Interviewer: The target is a DUF642 domain-containing protein from Mesangiospermae.

Its sequence: MLPNGDFELGPKPSDMKGTEVLNKMAIPNWELTGFVEYISSGHTQGDMLLVVPAGKFAVRLGNEASIKQRIKVVKGMYYSLTFSAARTCAQDERLNISVAPDSGVIPVQTVYSSSGWDLYSWAFQAESEIAEIVIHNPGEEEDPACGPLIDGIAMKALYPPRPTNSKYKYILCFVRFLNIICMT

The starting nanobody: QVQLQESGGGLVQAGGSLRLSCAASGTTSGIDLTGWYRQAPGKEREFVAAILSNGKTVYADSVKGRFTISRDNAKNTVYLQMNSLKPEDTAVYYCAVGRRVPGAIFKITYWGQGTQVTVSS

Computed backbone of the complex, before any changes:
């Protein structure tokens, strides 16, 4: 489990200017870098309405902004990291995910047919007792109000299925940024 | 064109209940969201509740737990059940419909004429 992955614990009002988060530690369990917004589902501006995929809140990353969390893990254990992301503008938006030494860039795409959010999965094997999860917008968009939204960040340990009968064995597969690693 | 007809407003005592209805007619294709906004005198219009075409619901914090939005697709009608009403709920309530635009954003494209809700102490 990743504490406050759904962003339901938010900044104090004194740490906010509109949706802008002013203090790098204001979102519990997360360390922020750069321009970060904390936005509620139902947030309206004129005739526009934002709806988030889980709970009430989501986070938006401006250019070169990031969020990070350090979490205790079991060395050698496999974990899945899942999250939802959506773009906010009609231009390319990207996310860079870093867990331990692994890093990847995910293009954030337009999704017109369901919730407007895409689900992403990343799997890793813990190389130490601490995992540092960093989600970063490497983009250099000219409009500072542009940048990807993130919500619903979850981490789960991946275990081999337990046999209830010795004649059956199950294979646990991991996804490591679009790569599948099966554990036998 | 979409036409929206609100009904069910009126005067009610604090702690009471009302059910608002929004009946949609005309060309209803392309509606991704139906919802309710309200405007009290001298205040800006504010979001109350919405239901998406996939059935997901969204509520403003001030009404969550007291108001319930629902839809009857056979009647093209969206309902707002308002329970435990407070004097601060007094406002004109507007039905609204919207379409999806890029991201998790909806644009409100049509508004009803509004129905008055008055909650007396």
């Amino acid at each position: 489990m990743l504490p406050n992955g759904d962003f339901e614990l938010g900044p104090k009002p004194s740490d906010m200017k509109g949706t802008e988060v002013l203090n790098k530690m204001a979102i519990p369990n997360w360390e922020l870098t750069g321009f970060v917004e904390y936005i509620s589902s139902g947030h309206t501006q004129g005739d526009m309405l934002l709806v988030v995929p889980a709970g009430k809140f989501a986070v938006r990353l401006g250019n070169e902004a990031s969020i990070k969390q350090r979490i205790k893990v079991v060395k050698g254990m496999y974990y899945s990291l899942t999250f939802s992301a959506a773009r906010t503008c009609a231009q390319d938006e990207r996310l860079n995910i870093s867990v331990a030494p692994d890093s990847g860039v995910i293009p954030v795409q337009t999704v017109y047919s369901s919730s407007g959010w895409d689900l992403y999965s990343w799997a890793f094997q813990a190389e130490s007792e601490i995992a540092e999860i960093v989600i970063h917008n490497p983009g250099e968009e000219e409009d500072p109000a542009c940048g990807p939204l993130i919500d619903g960040i979850a981490m789960k340990a991946l275990y081999p299925p337990r046999p209830t009968n010795s004649k059956y064995k199950y294979i646990l597969c991991f996804v490591r940024f679009l790569n599948i690693i099966c554990m036998t | 064109q979409v036409q929206l007809q609100e009904s069910g407003g009126g005067l009610v005592q604090a702690g009471g209940s009302l059910r608002l209805s929004c009946a949609a007619s005309g060309t209803t294709s392309g509606i991704d969201l139906t919802g309710w906004y309200r405007q009290a005198p001298g205040k800006e219009r504010e979001f109350v509740a919405a239901i998406l075409s996939n059935g997901k619901t969204v509520y403003a914090d001030s009404v969550k737990g007291r108001f319930t939005i629902s839809r009857d697709n056979a009647k093209n009608t969206v309902y707002l059940q308002m329970n435990s009403l407070k004097p601060e709920d007094t406002a004109v309530y507007y039905c609204a419909v919207g379409r999806r635009v890029p991201g998790a954003i909806f644009k409100i494209t049509y508004w009803g004429q509004g129905t008055q809700v008055t909650v007396s102490s």

Designer: All structures and effects discussed here come from computation, and none from experimental measurement.

Interviewer: The first candidate makes the binder replacements A50V in CDR2 and A104F in CDR3. What happens?

Designer: A50 only grazes the target's L49, while A104 rests on target W117 and forms a backbone hydrogen bond with V51. Predicted binding is weaker, so the starting design remains the current lead. V50 packs against target L49 as binder L33 lets go of it, and F104 reaches target L50, A86, W117 and L149 but loses the V51 bond. That bond may matter more than the added packing, though the two replacements can't be separated.

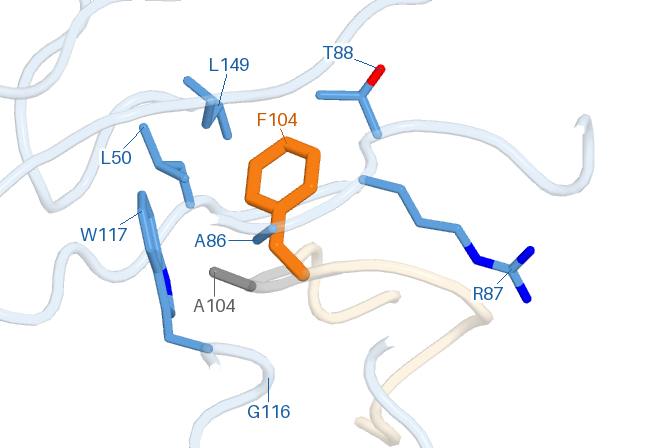
A104F near target L50, A86, W117 and L149, with the old side chain gray, the new one orange and target residues blue. In every panel, a dashed line is a polar contact in that particular model; the text goes by what most predictions agree on, which may be fewer bonds.

Interviewer: What about I108K, in CDR3?

Designer: I108 lies against target D47, and their backbones share a hydrogen bond. This candidate scores far below the current lead, with no reliable placement on the target. Lysine beside aspartate sounds attractive, but isoleucine favors an extended backbone and may be supporting that pairing.

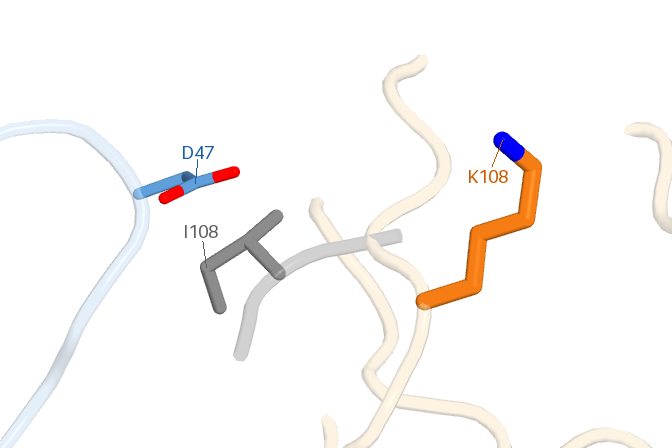
I108K laid onto the earlier design's pose, beside target D47.

Interviewer: And A104G with F106M?

Designer: A104 contacts target V51 and W117. F106, also in CDR3, pairs its backbone with target L49 and leans on V51. The combination is predicted to weaken binding greatly. No dependable complex emerges; perhaps glycine loosens the loop while methionine lacks the ring's rigid packing surface.

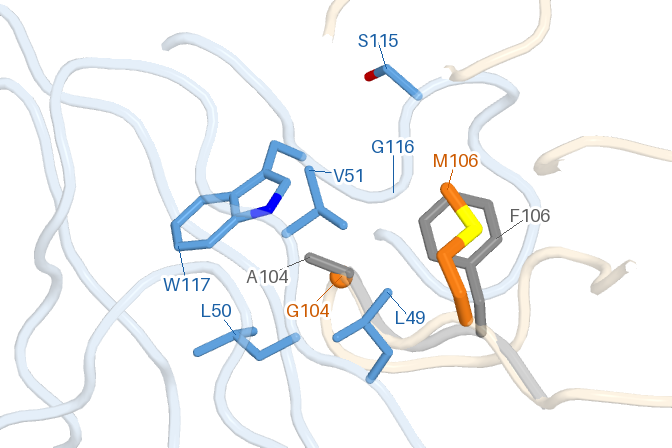
A104G and F106M with target L49, V51 and W117.

Interviewer: Suppose those positions take A104L and F106V instead.

Designer: The same contacts with target L49, V51 and W117 are at stake. The candidate comes out far behind in the prediction, and its position on the target is uncertain. Both pairs remove F106, which suggests its ring matters, although neither changes it alone.

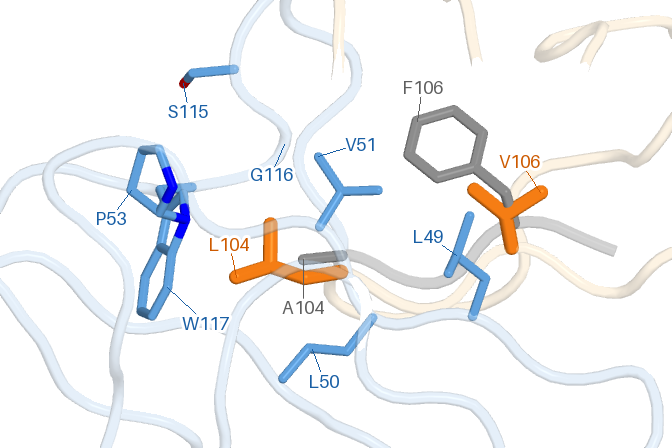
A104L and F106V with target L49, V51, P53 and W117.

Interviewer: How do V58I and K107Y fare?

Designer: V58 in CDR2 sits against target S41 and V51. K107 in CDR3 forms a salt bridge with target D47 and touches M48. This is expected to be a much weaker binder. There is no trustworthy structure to inspect, but losing the charge pair or crowding position 58 could be responsible.

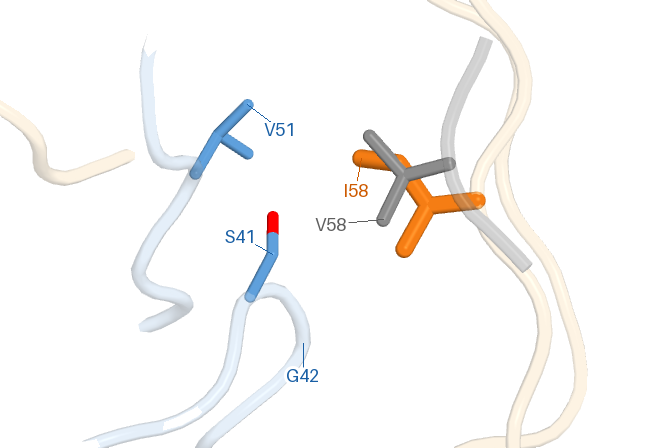
V58I beside target S41, G42 and V51.

Interviewer: What does A50V do together with I105R?

Designer: A50 skims target L49, and I105 in CDR3 rests on target M48. Predicted binding is stronger, and this becomes the current lead. V50 takes over from binder L33 against L49. R105 lies along target M48 and L50 and hydrogen-bonds to the backbone of T88. Framework Y37 gains a hydrogen bond to target T44, and A104 switches its backbone bond from target V51 to R87. Arginine plausibly fits because its long stem covers nonpolar residues while its tip reaches a polar partner, but either replacement could contribute.

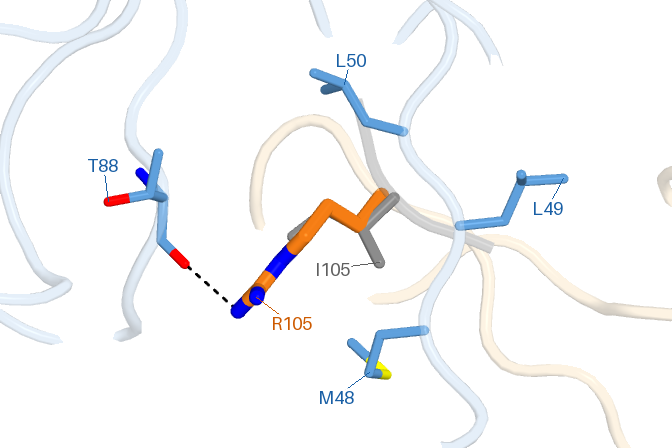
I105R with target M48, L49, L50 and T88.

Interviewer: On that background, what about Y59W and A104I?

Designer: Y59 in CDR2 hardly reaches the target's K56, and A104 contacts target R87 and W117. The candidate scores below the current lead. W59 remains peripheral, while I104 packs among target L50, A86, W117 and L149 without a backbone bond. Binder Y37 also leaves target T44, and binder L52 leaves V51. These losses may outweigh the added packing.

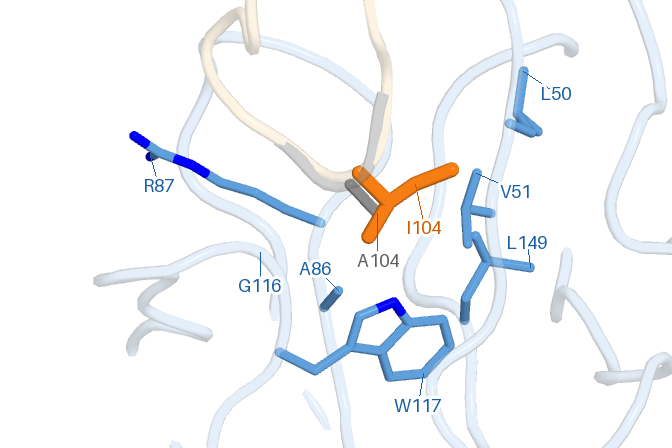
A104I among target L50, A86, W117 and L149.

Interviewer: Next come G103H and R105K, both in CDR3.

Designer: G103 just brushes target R87 and G116, whereas R105 engages M48, L50 and T88. Together the replacements are predicted to weaken binding. H103 gains contacts with target R87, T88 and C89, including a hydrogen bond to the C89 backbone, but K105 keeps little of arginine's hold, and binder Y37 loses T44. Positive charge alone seems insufficient at 105, though histidine may share the blame.

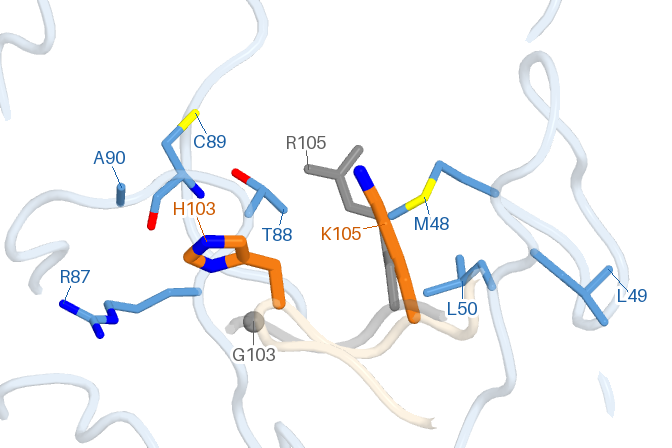
G103H and R105K with target M48, L50, R87, T88 and C89.

Interviewer: Earlier in that loop, what do R100S and V101M do?

Designer: R100 lies along target S114 to G116, hydrogen-bonding to the backbones of S114 and S115. V101 scarcely meets target M48. The pair comes out behind in the prediction. M101 does settle against M48, but S100 loses those hydrogen bonds, probably because serine is too short. Binder Y37 and L52 lose contacts as well.

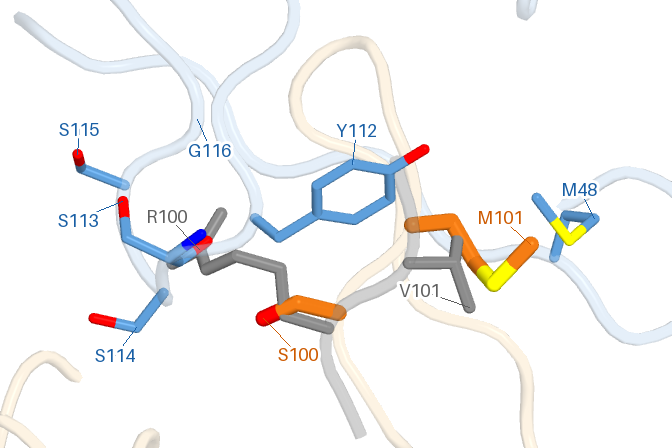
R100S and V101M with target M48, Y112, S114 and S115.

Interviewer: And P102A by itself?

Designer: P102 in CDR3 has no consistent contact with the target. The alanine version scores above the current lead and takes its place. A102 nestles against target T88 and C89, and backbone hydrogen bonds appear from G103 to target R87 and from A104 to target V51. Removing proline's constraint probably lets the loop lie closer to this surface.

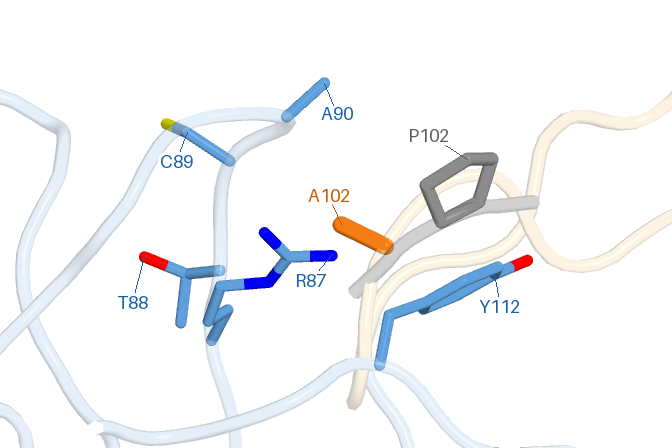
P102A near target R87, T88 and C89.

Interviewer: With A102 in place, how does R100K do?

Designer: R100 still bonds to the backbones of target S114 and S115. With lysine, predicted binding is weaker. K100 holds only S115, while binder Y37 loses its bond to target T44 and R105 slips off L50. Arginine's broad tip probably spans neighboring backbone groups better than lysine's amine.

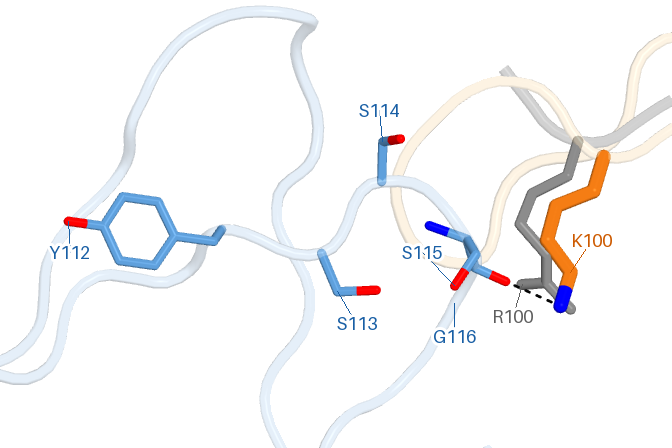
R100K beside the target stretch from Y112 to G116.

Interviewer: What about the binder's K56L, in CDR2, combined with A104F?

Designer: Binder K56 rests on target V51 and hydrogen-bonds to the backbones of V52 and P53. A104 has backbone bonds to target V51 and R87 and touches W117. This candidate comes out ahead in the prediction, so both replacements join the current lead.

L56 makes only faint contact, but F104 sits among target I39, L50, R60, T88 and L149 while keeping the V51 bond. G103 pairs its backbone with target T88, and R105 gains a salt bridge to target E37, despite approaching the positive R60. R100 and A102 loosen their contacts. In the first candidate, F104 sat differently and lost the V51 bond, so the intervening loop replacements may let the ring fit better. K56L's share remains unresolved.

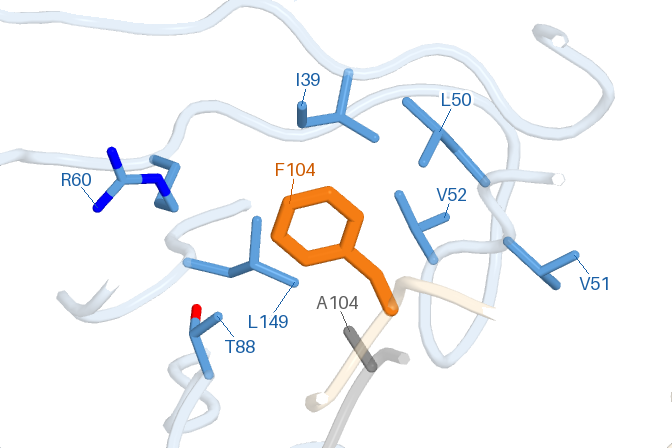
A104F among target I39, L50, V51, R60, T88 and L149.

Interviewer: What follows from A102P with R105F?

Designer: A102 now only grazes target T88. R105 bridges to target E37, lies along M48, L50 and A145, and bonds to the A145 backbone. Predicted binding is far weaker. P102 touches target A90, and F105 keeps M48 and L50 but cannot supply the polar bonds. F104 also loses target I39, R60 and T88, suggesting that the pair unseats the loop.

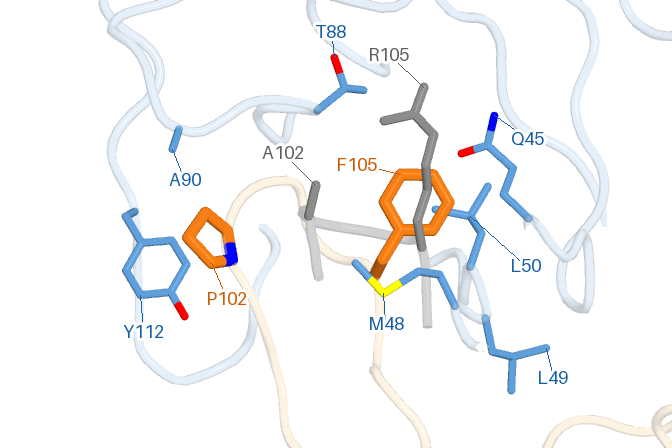
R105F and A102P with target M48, L50, T88 and A90.

Interviewer: Over in CDR1, what does L33R do?

Designer: L33 has only marginal contact with target L49. The replacement is predicted to weaken binding sharply, and no convincing bound arrangement results. A long, charged side chain may be hard to accommodate where binder F47 and V50 cover the nonpolar L49.

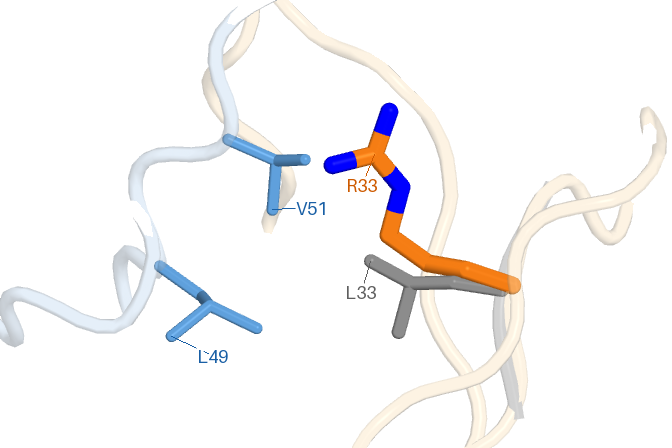
L33R laid onto the earlier design's pose, near target L49 and V51.

Interviewer: How about R100Y and F104D?

Designer: R100 by now just skims target S114 and S115, while F104 occupies the patch around target I39, L50 and L149. The candidate scores below the current lead. Y100 makes little contact. D104 stays in the patch, keeps the V51 bond and forms a salt bridge with target R60, but R105 loses its bridge to E37 and G103 its bond to T88. The new charge pair may not repay placing aspartate among nonpolar residues.

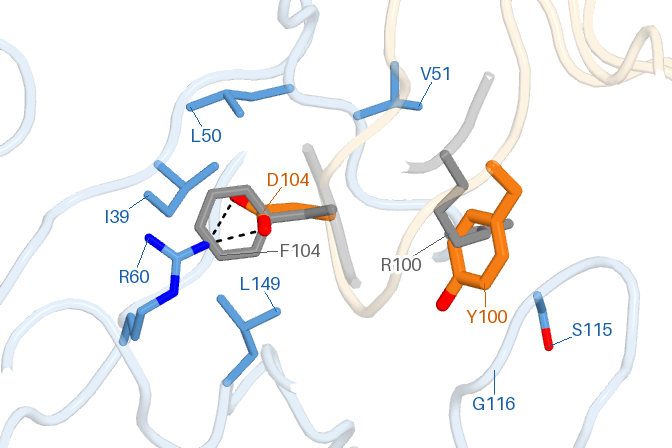
F104D and R100Y with target I39, L50, R60, S115 and L149.

Interviewer: And V58I with F104A?

Designer: V58 touches target S41 and V51, and F104 fills that same patch. This is expected to be a weaker binder. I58 keeps valine's partners. A104 has backbone bonds to target V51 and R87 and touches W117 and L149, but gives up I39, L50, R60 and T88, and R105's bridge to target E37 disappears. The missing ring is the likelier cause, though it isn't isolated.

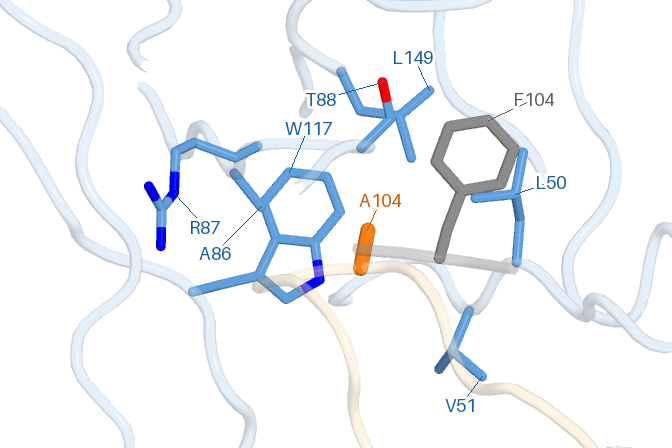
F104A with target L50, V51, R87, W117 and L149.

Interviewer: What happens with G103Q and R105W?

Designer: G103 pairs its backbone with target T88, and R105 engages target E37, M48, L50 and A145. The candidate comes out far behind in the prediction. Q103 lies against target T88 and Y112, and W105 spreads over H43, M48, L49 and L50. That packing apparently cannot make up for the lost hydrogen bonds and salt bridge.

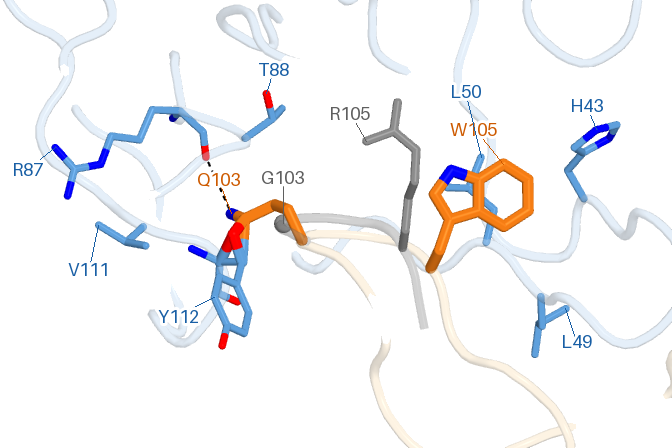
R105W and G103Q with target H43, L49, L50, T88 and Y112.

Interviewer: And G103T with F104M?

Designer: G103 has its bond to target T88, and F104 contacts I39, L50, R60, T88 and L149 there. This pair scores far below the current lead. T103 instead bonds to the backbone of target R87 and touches S114. M104 retains target I39, L149 and the V51 bond but loses the rest, and R105 no longer bonds to A145. A branched residue at 103 may redirect the loop, while methionine probably fills the patch less well.

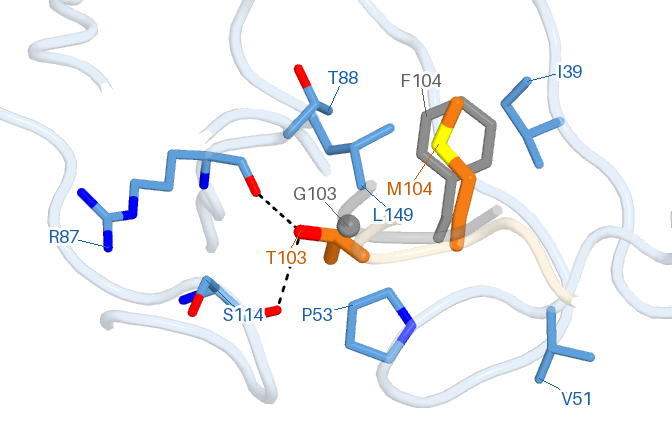
F104M and G103T with target I39, V51, R87, S114 and L149.

Interviewer: Which design is best overall?

Designer: The one carrying A50V, K56L, P102A, A104F and I105R. Its predicted binding is far stronger than the starting design's, and its interface is modelled with confidence.

Its sequence: QVQLQESGGGLVQAGGSLRLSCAASGTTSGIDLTGWYRQAPGKEREFVAVILSNGLTVYADSVKGRFTISRDNAKNTVYLQMNSLKPEDTAVYYCAVGRRVAGFRFKITYWGQGTQVTVSS

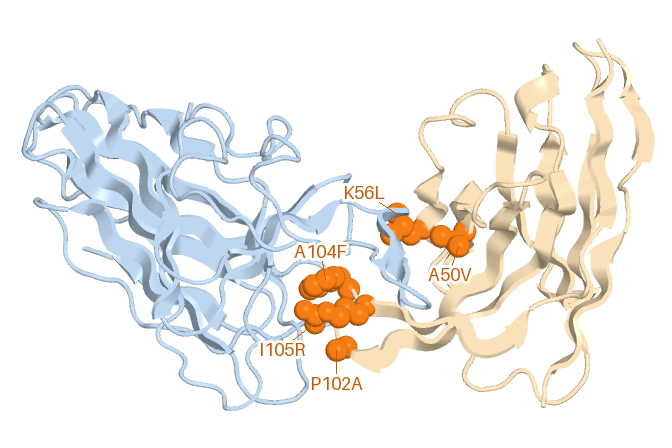
The whole final complex, with the target pale blue, the binder pale orange and side chains that differ from the start as orange spheres.

Interviewer: So what does this target want from a binder?

Designer: The predictions favor a CDR3 that pairs its backbone with the target: F104 with V51, F106 with L49, I108 with D47 and G103 with T88. They favor small residues at binder positions 102 and 103, then phenylalanine at 104, provided the loop seats its ring among target I39, L50 and L149. At 105 they prefer arginine, which combines packing on target M48 and L50 with polar bonds to E37 and A145. Around that loop, the binder's nonpolar F47, V50, L52 and V58 cover target L49 and V51, while binder K107 sits by target D47 and binder D61 pairs with target K56.

In the binder, the predictions argue against proline at 102, arginine at 33, and lysine at 100 or 108. Less certainly, because those replacements come in pairs, they also discourage enlarging G103 or replacing F104, R105, F106 or K107. Extra packing tends to come out behind when it costs the loop its hydrogen bonds.